# Reshaping a minibinder against a bacterial PC4 domain protein

The target is a bacterial transcriptional coactivator p15 (PC4) C-terminal domain-containing protein.

Target sequence: MQQKPNGSDSDFSFAIKRHIGVLSTTPRGWTKELNLVSYNGGRSKLDIRLWSEDHQKMGKGITLVREEADILYALLTNMRDKEVPMRGQR

Starting minibinder: SPVRALLNTLENSEFISDVKLMHAIDYAIDVLINGEDGNALPKMSDKEKEKLRKKFEKLQDKIGDQDKELTDKDRAKIAKEAVKLIRKAVEKQ

Co-folded model of the target and the binder:
Amino acid sequence: MQQKPNGSDSDFSFAIKRHIGVLSTTPRGWTKELNLVSYNGGRSKLDIRLWSEDHQKMGKGITLVREEADILYALLTNMRDKEVPMRGQR
Amino acid sequence: SPVRALLNTLENSEFISDVKLMHAIDYAIDVLINGEDGNALPKMSDKEKEKLRKKFEKLQDKIGDQDKELTDKDRAKIAKEAVKLIRKAVEKQ
């Protein structure tokens, strides 16, 4: 689809590159989502925040650059390996 | 530049959406405070950076309040405050 001309080519922009998934839904119907986003056509970042159902409002969030996302993955993997005894422990 | 892009968008904010405003403030934090895209403010101490971060986060609290609908005038007012914060931070360099 052809974009209309901007008043300035240097305006701030963002894009949701990929909807990765929904982590939870609040009682008010907002979703906590994990998305891949880009600011100003830059490197993709992971983004975690609440979104309204129509995606017209959002809460504060946390973005993670690739290096942070890699560390998070490693930390979560290590936590699960140590935290929970294997199946059948209960 | 990231600062110019932010100012262009925020200064022309009469019809800015909640989503665009929130993301613009996220980006301001990323580039001015966290130093992304090589635009860190090298003369700001860690204390000064945290004070500025809290001011941006207060604006984000207003935008992301699930119980309030913002008008276009409300969003423009928030955008103007964000511009003040950005300009003040850049001027200290």

All structures and binding effects here come from computation rather than measurement.

## Design 1: R4K

Introduced into this binder, R4K is predicted to be a neutral change for binding. Neither arginine nor lysine makes lasting contact with the target from this spot in helix 1, so trading one positive side chain for another appears to matter little. The starting design remains the running best.

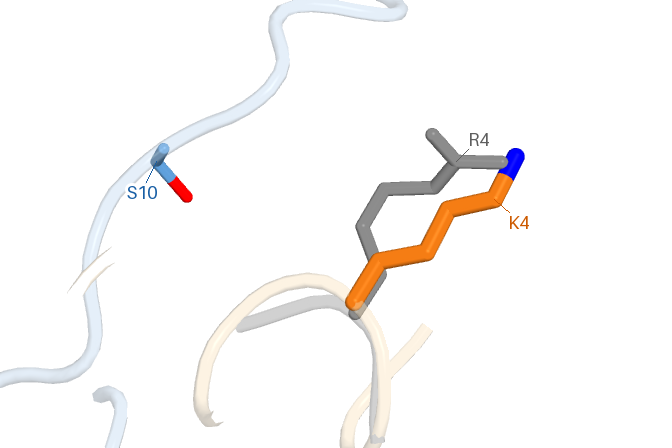
R4K is shown near target S10, with the old side chain in gray, the new one in orange and the target in blue. In every panel, a dashed line is a polar contact in that particular model; the text counts only contacts that most of the models share.

## Design 2: N8H

After N8H, the binder is expected to match the running best in affinity. In helix 1, N8 only grazes target S10 and D11, whereas histidine hydrogen bonds to D11 and the backbone of S10. Such bonds to a loop may do little more than replace bonds to water. N8 stays.

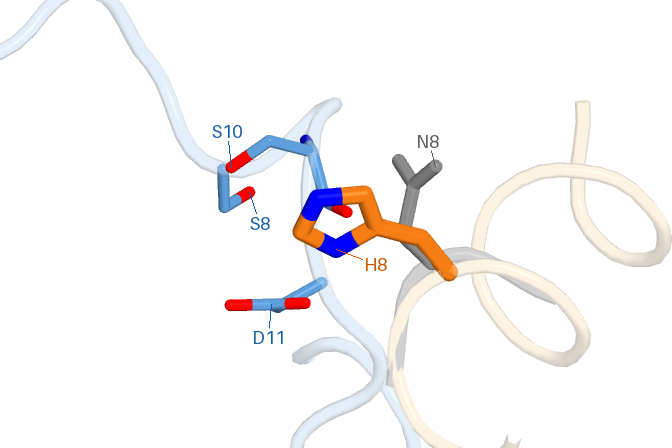
N8H is shown with target S8, S10 and D11.

## Design 3: R4H

Against the running best, R4H is predicted to leave binding essentially unchanged. Like arginine, histidine finds no stable partner on the target. Further along helix 1, binder N8 picks up a hydrogen bond to target D11 without evident benefit, and the swap is dropped.

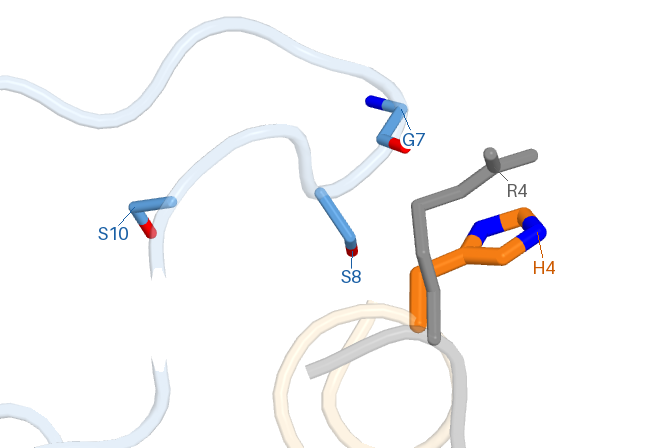
R4H is shown with target G7, S8 and S10.

## Design 4: I63E

The I63E variant is predicted to suffer a large loss of affinity. I63, in helix 3, hydrogen bonds through its backbone to target K57. The variant cannot be placed reliably on the target, so its contacts offer no explanation. Possibly a charge in place of a hydrophobic side chain disturbs the binder's own packing. I63 stays.

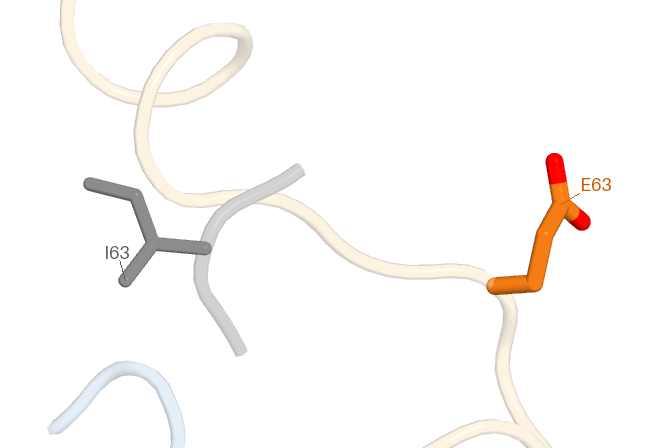
I63E is shown with the variant laid onto the earlier design's pose, with no target residue close enough to draw.

## Design 5: D18N

In this binder, D18N is a predicted improvement for binding. D18, in helix 2, forms a salt bridge with target K57. Asparagine rests against that lysine and hydrogen bonds to the backbone of target M58, while binder E69 takes over the salt bridge. An amide can donate a hydrogen bond where a carboxylate cannot, so the binder plausibly gains a backbone anchor while still pairing with the charge. This design becomes the running best.

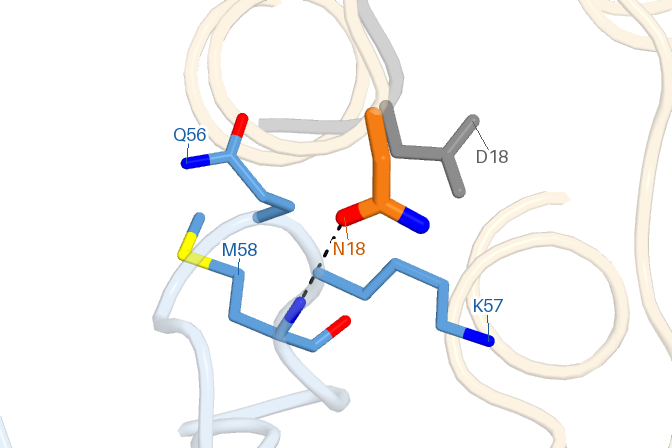
D18N is shown with target Q56, K57 and M58.

## Design 6: M22E

After M22E, the binder shows a computed loss in affinity relative to the running best. M22, in helix 2, lies along target M58, G59 and K60. Glutamate gains a salt bridge with target R49 but lets go of K60, and binder H23 loses its hydrogen bond to target Y39. The charge pair apparently cannot make up for methionine's fit along the loop, so M22 stays.

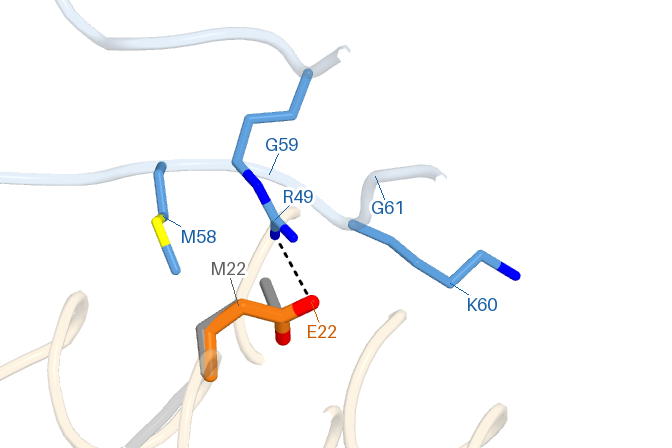
M22E is shown with target R49, M58, G59, K60 and G61.

## Design 7: H23K

Against the running best, H23K is predicted to leave affinity about the same. H23, in helix 2, nestles among target F12, F14, Y39 and M58 and hydrogen bonds to Y39. Lysine keeps these contacts and adds a salt bridge with target D47, but also approaches the positive target R49. Binder D26 meanwhile loses a hydrogen bond to target Y39. The gains and costs may cancel, and the swap is not kept.

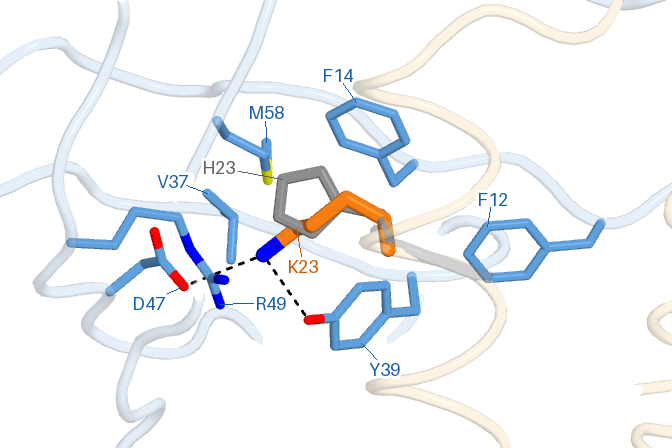
H23K is shown with target F12, F14, Y39, D47, R49 and M58.

## Design 8: Q66D

The Q66D variant is expected to keep the affinity of the running best. Q66, in a binder loop, leans on target W30. Aspartate does too and adds a salt bridge with target R28, while binder D26 loses its hydrogen bond to target Y39. A charge pair between loops may be too exposed to water to be worth much. The swap is set aside.

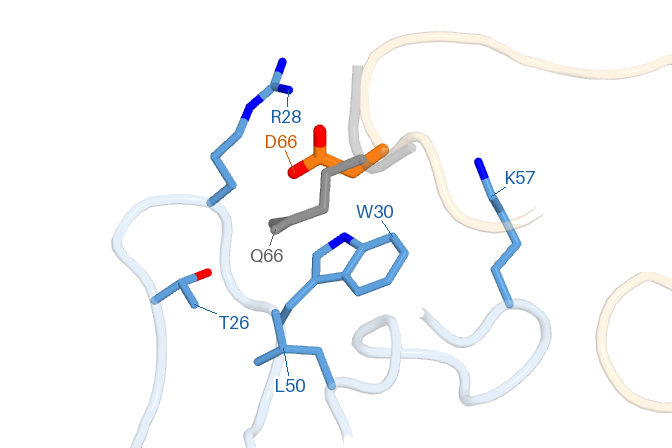
Q66D is shown with target T26, R28, W30, L50 and K57.

## Design 9: M22I

Introduced into this binder, M22I is a predicted setback for binding. Of the target's M58, G59 and K60, isoleucine reaches only M58. Binder H23 also loses its hydrogen bond to target Y39, and binder Q60 parts from target K60. Together with M22E, this suggests that the helix 2 site suits a long, flexible, nonpolar side chain. Methionine stays.

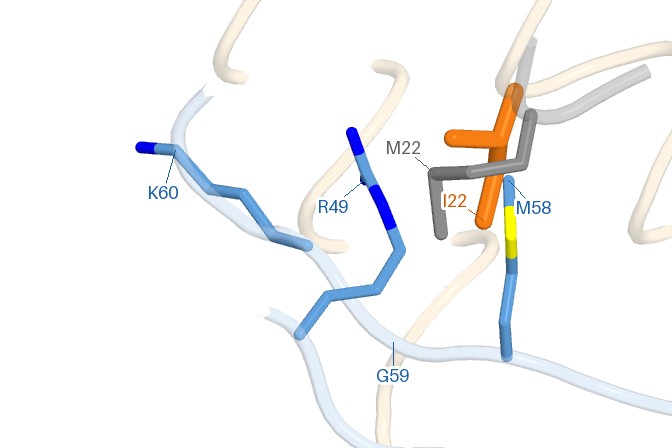
M22I is shown with target R49, M58, G59 and K60.

## Design 10: A24Y

After A24Y, modelled affinity falls below that of the running best. A24, in helix 2, sits against target F12. Tyrosine keeps that contact and hydrogen bonds to the F12 backbone, but binder A5 loses its backbone bond to F12, and binder H23 no longer touches it. Target Y39 gains a backbone hydrogen bond with binder H23 and loses its bond with binder D26. The large ring seems to crowd an already snug site, so alanine stays.

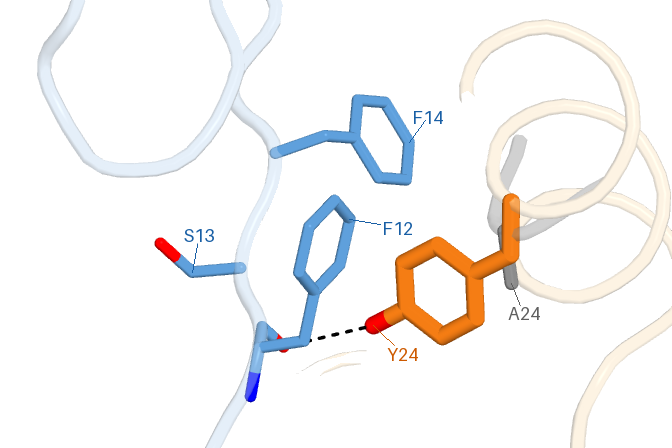
A24Y is shown with target F12, S13 and F14.

## Design 11: E57Q

Against the running best, E57Q is predicted to make a poorer binder. From helix 3, glutamate and glutamine alike only brush target K60, so the contacts do not explain the loss. Weaker long-range attraction to that lysine is one possibility. E57 is retained.

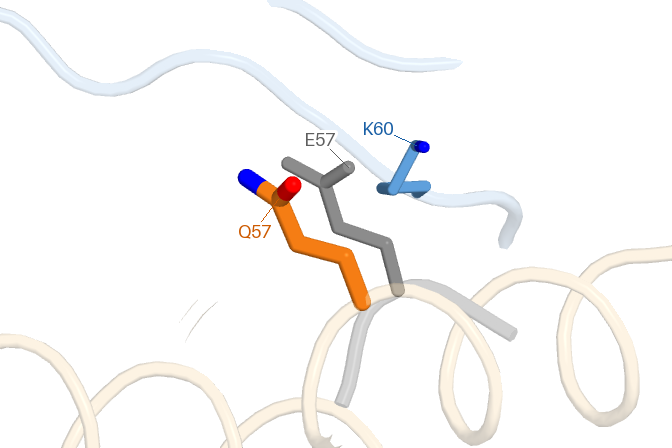
E57Q is shown with target K60.

## Design 12: D26W

The D26W variant is predicted to lose a great deal of affinity. D26, in helix 2, touches and hydrogen bonds to target Y39 and forms a salt bridge with target R49. Tryptophan spreads over target F14, Y39, R49, M58 and T63 but gives up those polar bonds. Binder V19 also separates from target F14 and W51, and binder A5 loses its backbone bond to target F12. The bulky ring probably pries neighboring contacts apart, compounding the lost charge pair. D26 stays.

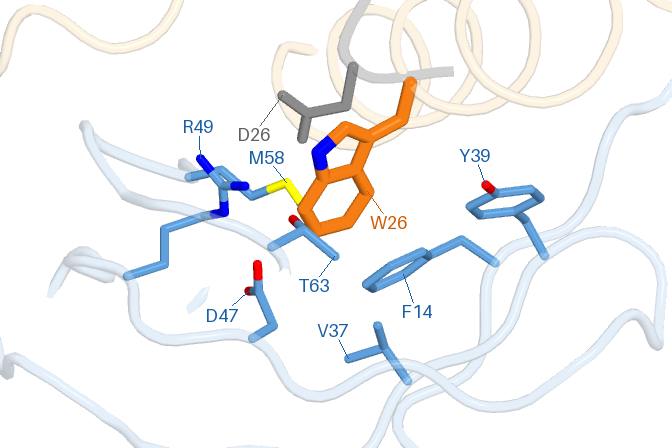
D26W is shown with target F14, Y39, R49, M58 and T63.

## Design 13: Q66F

Introduced into this binder, Q66F is a computed improvement for binding. Where the loop's glutamine meets only target W30, phenylalanine also reaches target L50, W51, S52, K57, M58 and G59, although binder D26 loses its hydrogen bond to target Y39. More nonpolar surface against W30 may help, but the contacts alone cannot say which of them matter. The running best now carries D18N and Q66F.

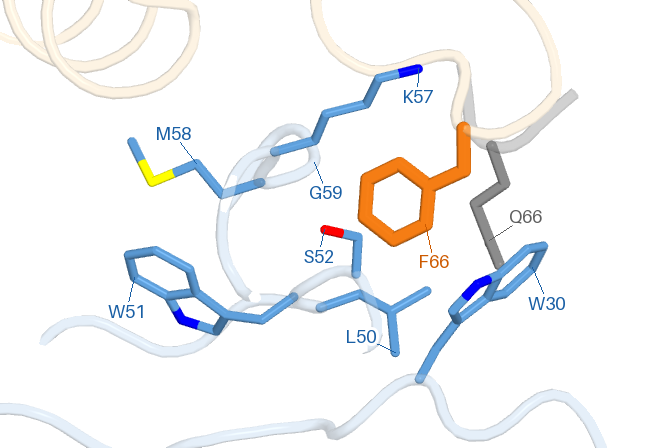
Q66F is shown with target W30, L50, W51, S52, K57, M58 and G59.

## Design 14: H23Y

After H23Y, the binder shows a predicted gain in affinity over the running best. Tyrosine keeps this helix 2 position against target F12, F14, Y39 and M58, adds R49, and hydrogen bonds to D47 instead of Y39. Binder K20 gains contact with target F12 as binder L6 loses it, and binder E36 forms a salt bridge with target R43. Unlike lysine, tyrosine reaches D47 without bringing a positive charge near R49, which may explain the difference. H23Y joins the running best.

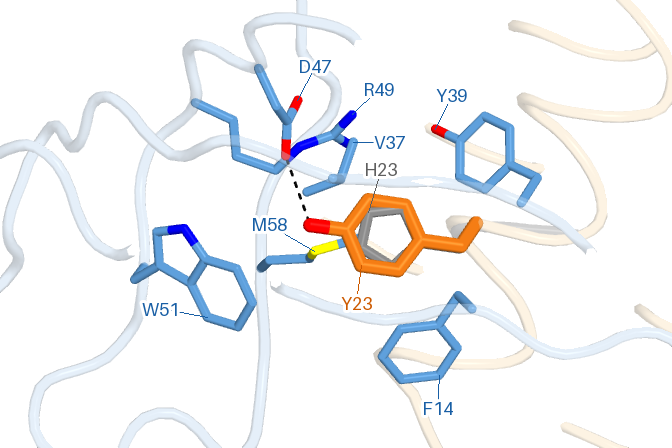
H23Y is shown with target F14, Y39, D47, R49 and M58.

## Design 15: D61N

Against the running best, D61N is predicted to leave binding much as it is. D61, in helix 3, forms a salt bridge with target K60, which asparagine hardly reaches. Binder Y23 also loses contact with target R49, and binder E36 its salt bridge with target R43. These contacts seem to contribute little. The swap is not carried forward.

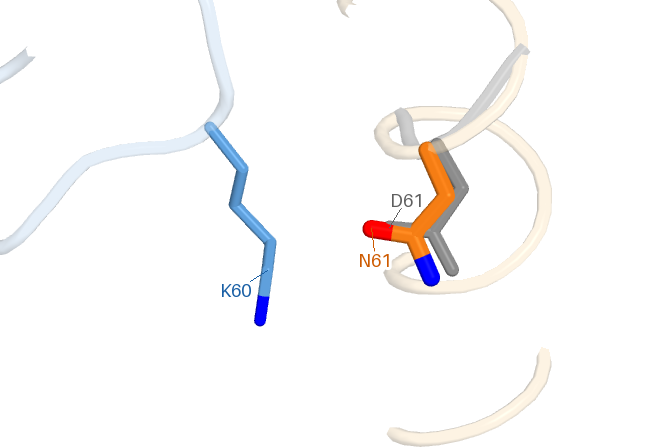
D61N is shown with target K60.

## Design 16: F66K

The F66K variant is expected to keep the affinity of the running best. Lysine touches only target W30, giving up the loop phenylalanine's wider contacts and its backbone hydrogen bond to target K57. Binder E36 also loses its salt bridge with target R43. The contacts do not explain the tie, though lysine's long hydrocarbon stem may cover W30 well enough. F66 stays.

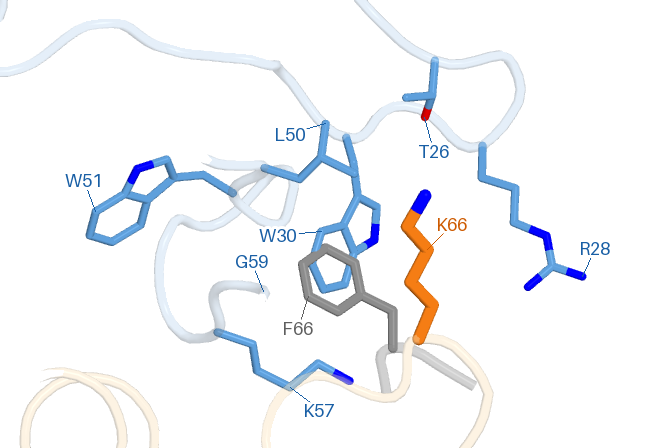
F66K is shown with target R28, W30, L50, W51, K57 and G59.

## What this target wants from a binder

The best design overall carries D18N, H23Y and Q66F. It is predicted to bind far better than the start, and its interface is modelled with confidence.

Final sequence: SPVRALLNTLENSEFISNVKLMYAIDYAIDVLINGEDGNALPKMSDKEKEKLRKKFEKLQDKIGDFDKELTDKDRAKIAKEAVKLIRKAVEKQ

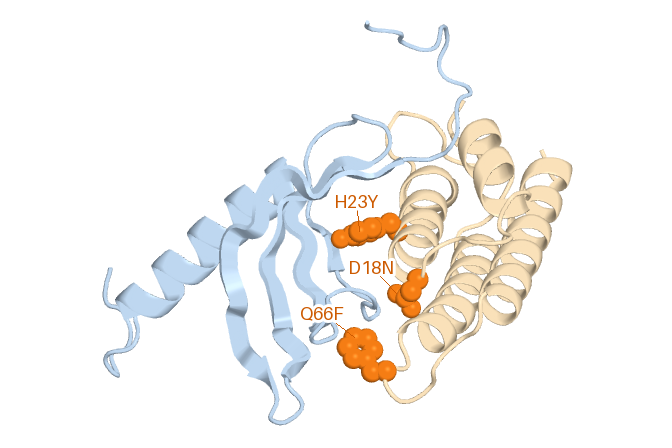
The whole final complex shows the target in pale blue and the binder in pale orange, with the side chains changed by D18N, H23Y and Q66F as orange spheres.

The predictions favor an interface centered on binder helix 2, set against target F12, F14, Y39 and M58. On that helix they prefer an amide at position 18 to bond with the target backbone, flexible methionine at 22, and tyrosine at 23 to join the aromatic patch and reach target D47. Small alanine suits 24, and aspartate suits 26, opposite target R49. At binder loop position 66, beside target W30, phenylalanine is favored over glutamine, and lysine does about as well as phenylalanine.

The predictions argue against large rings at binder positions 24 and 26, glutamate or isoleucine at 22, glutamate at 63, and glutamine at 57. Swaps at 4 and 8 make little difference. A new side chain that forms its own salt bridge brings no computed gain here, whereas uncharged side chains that fit the existing interface can.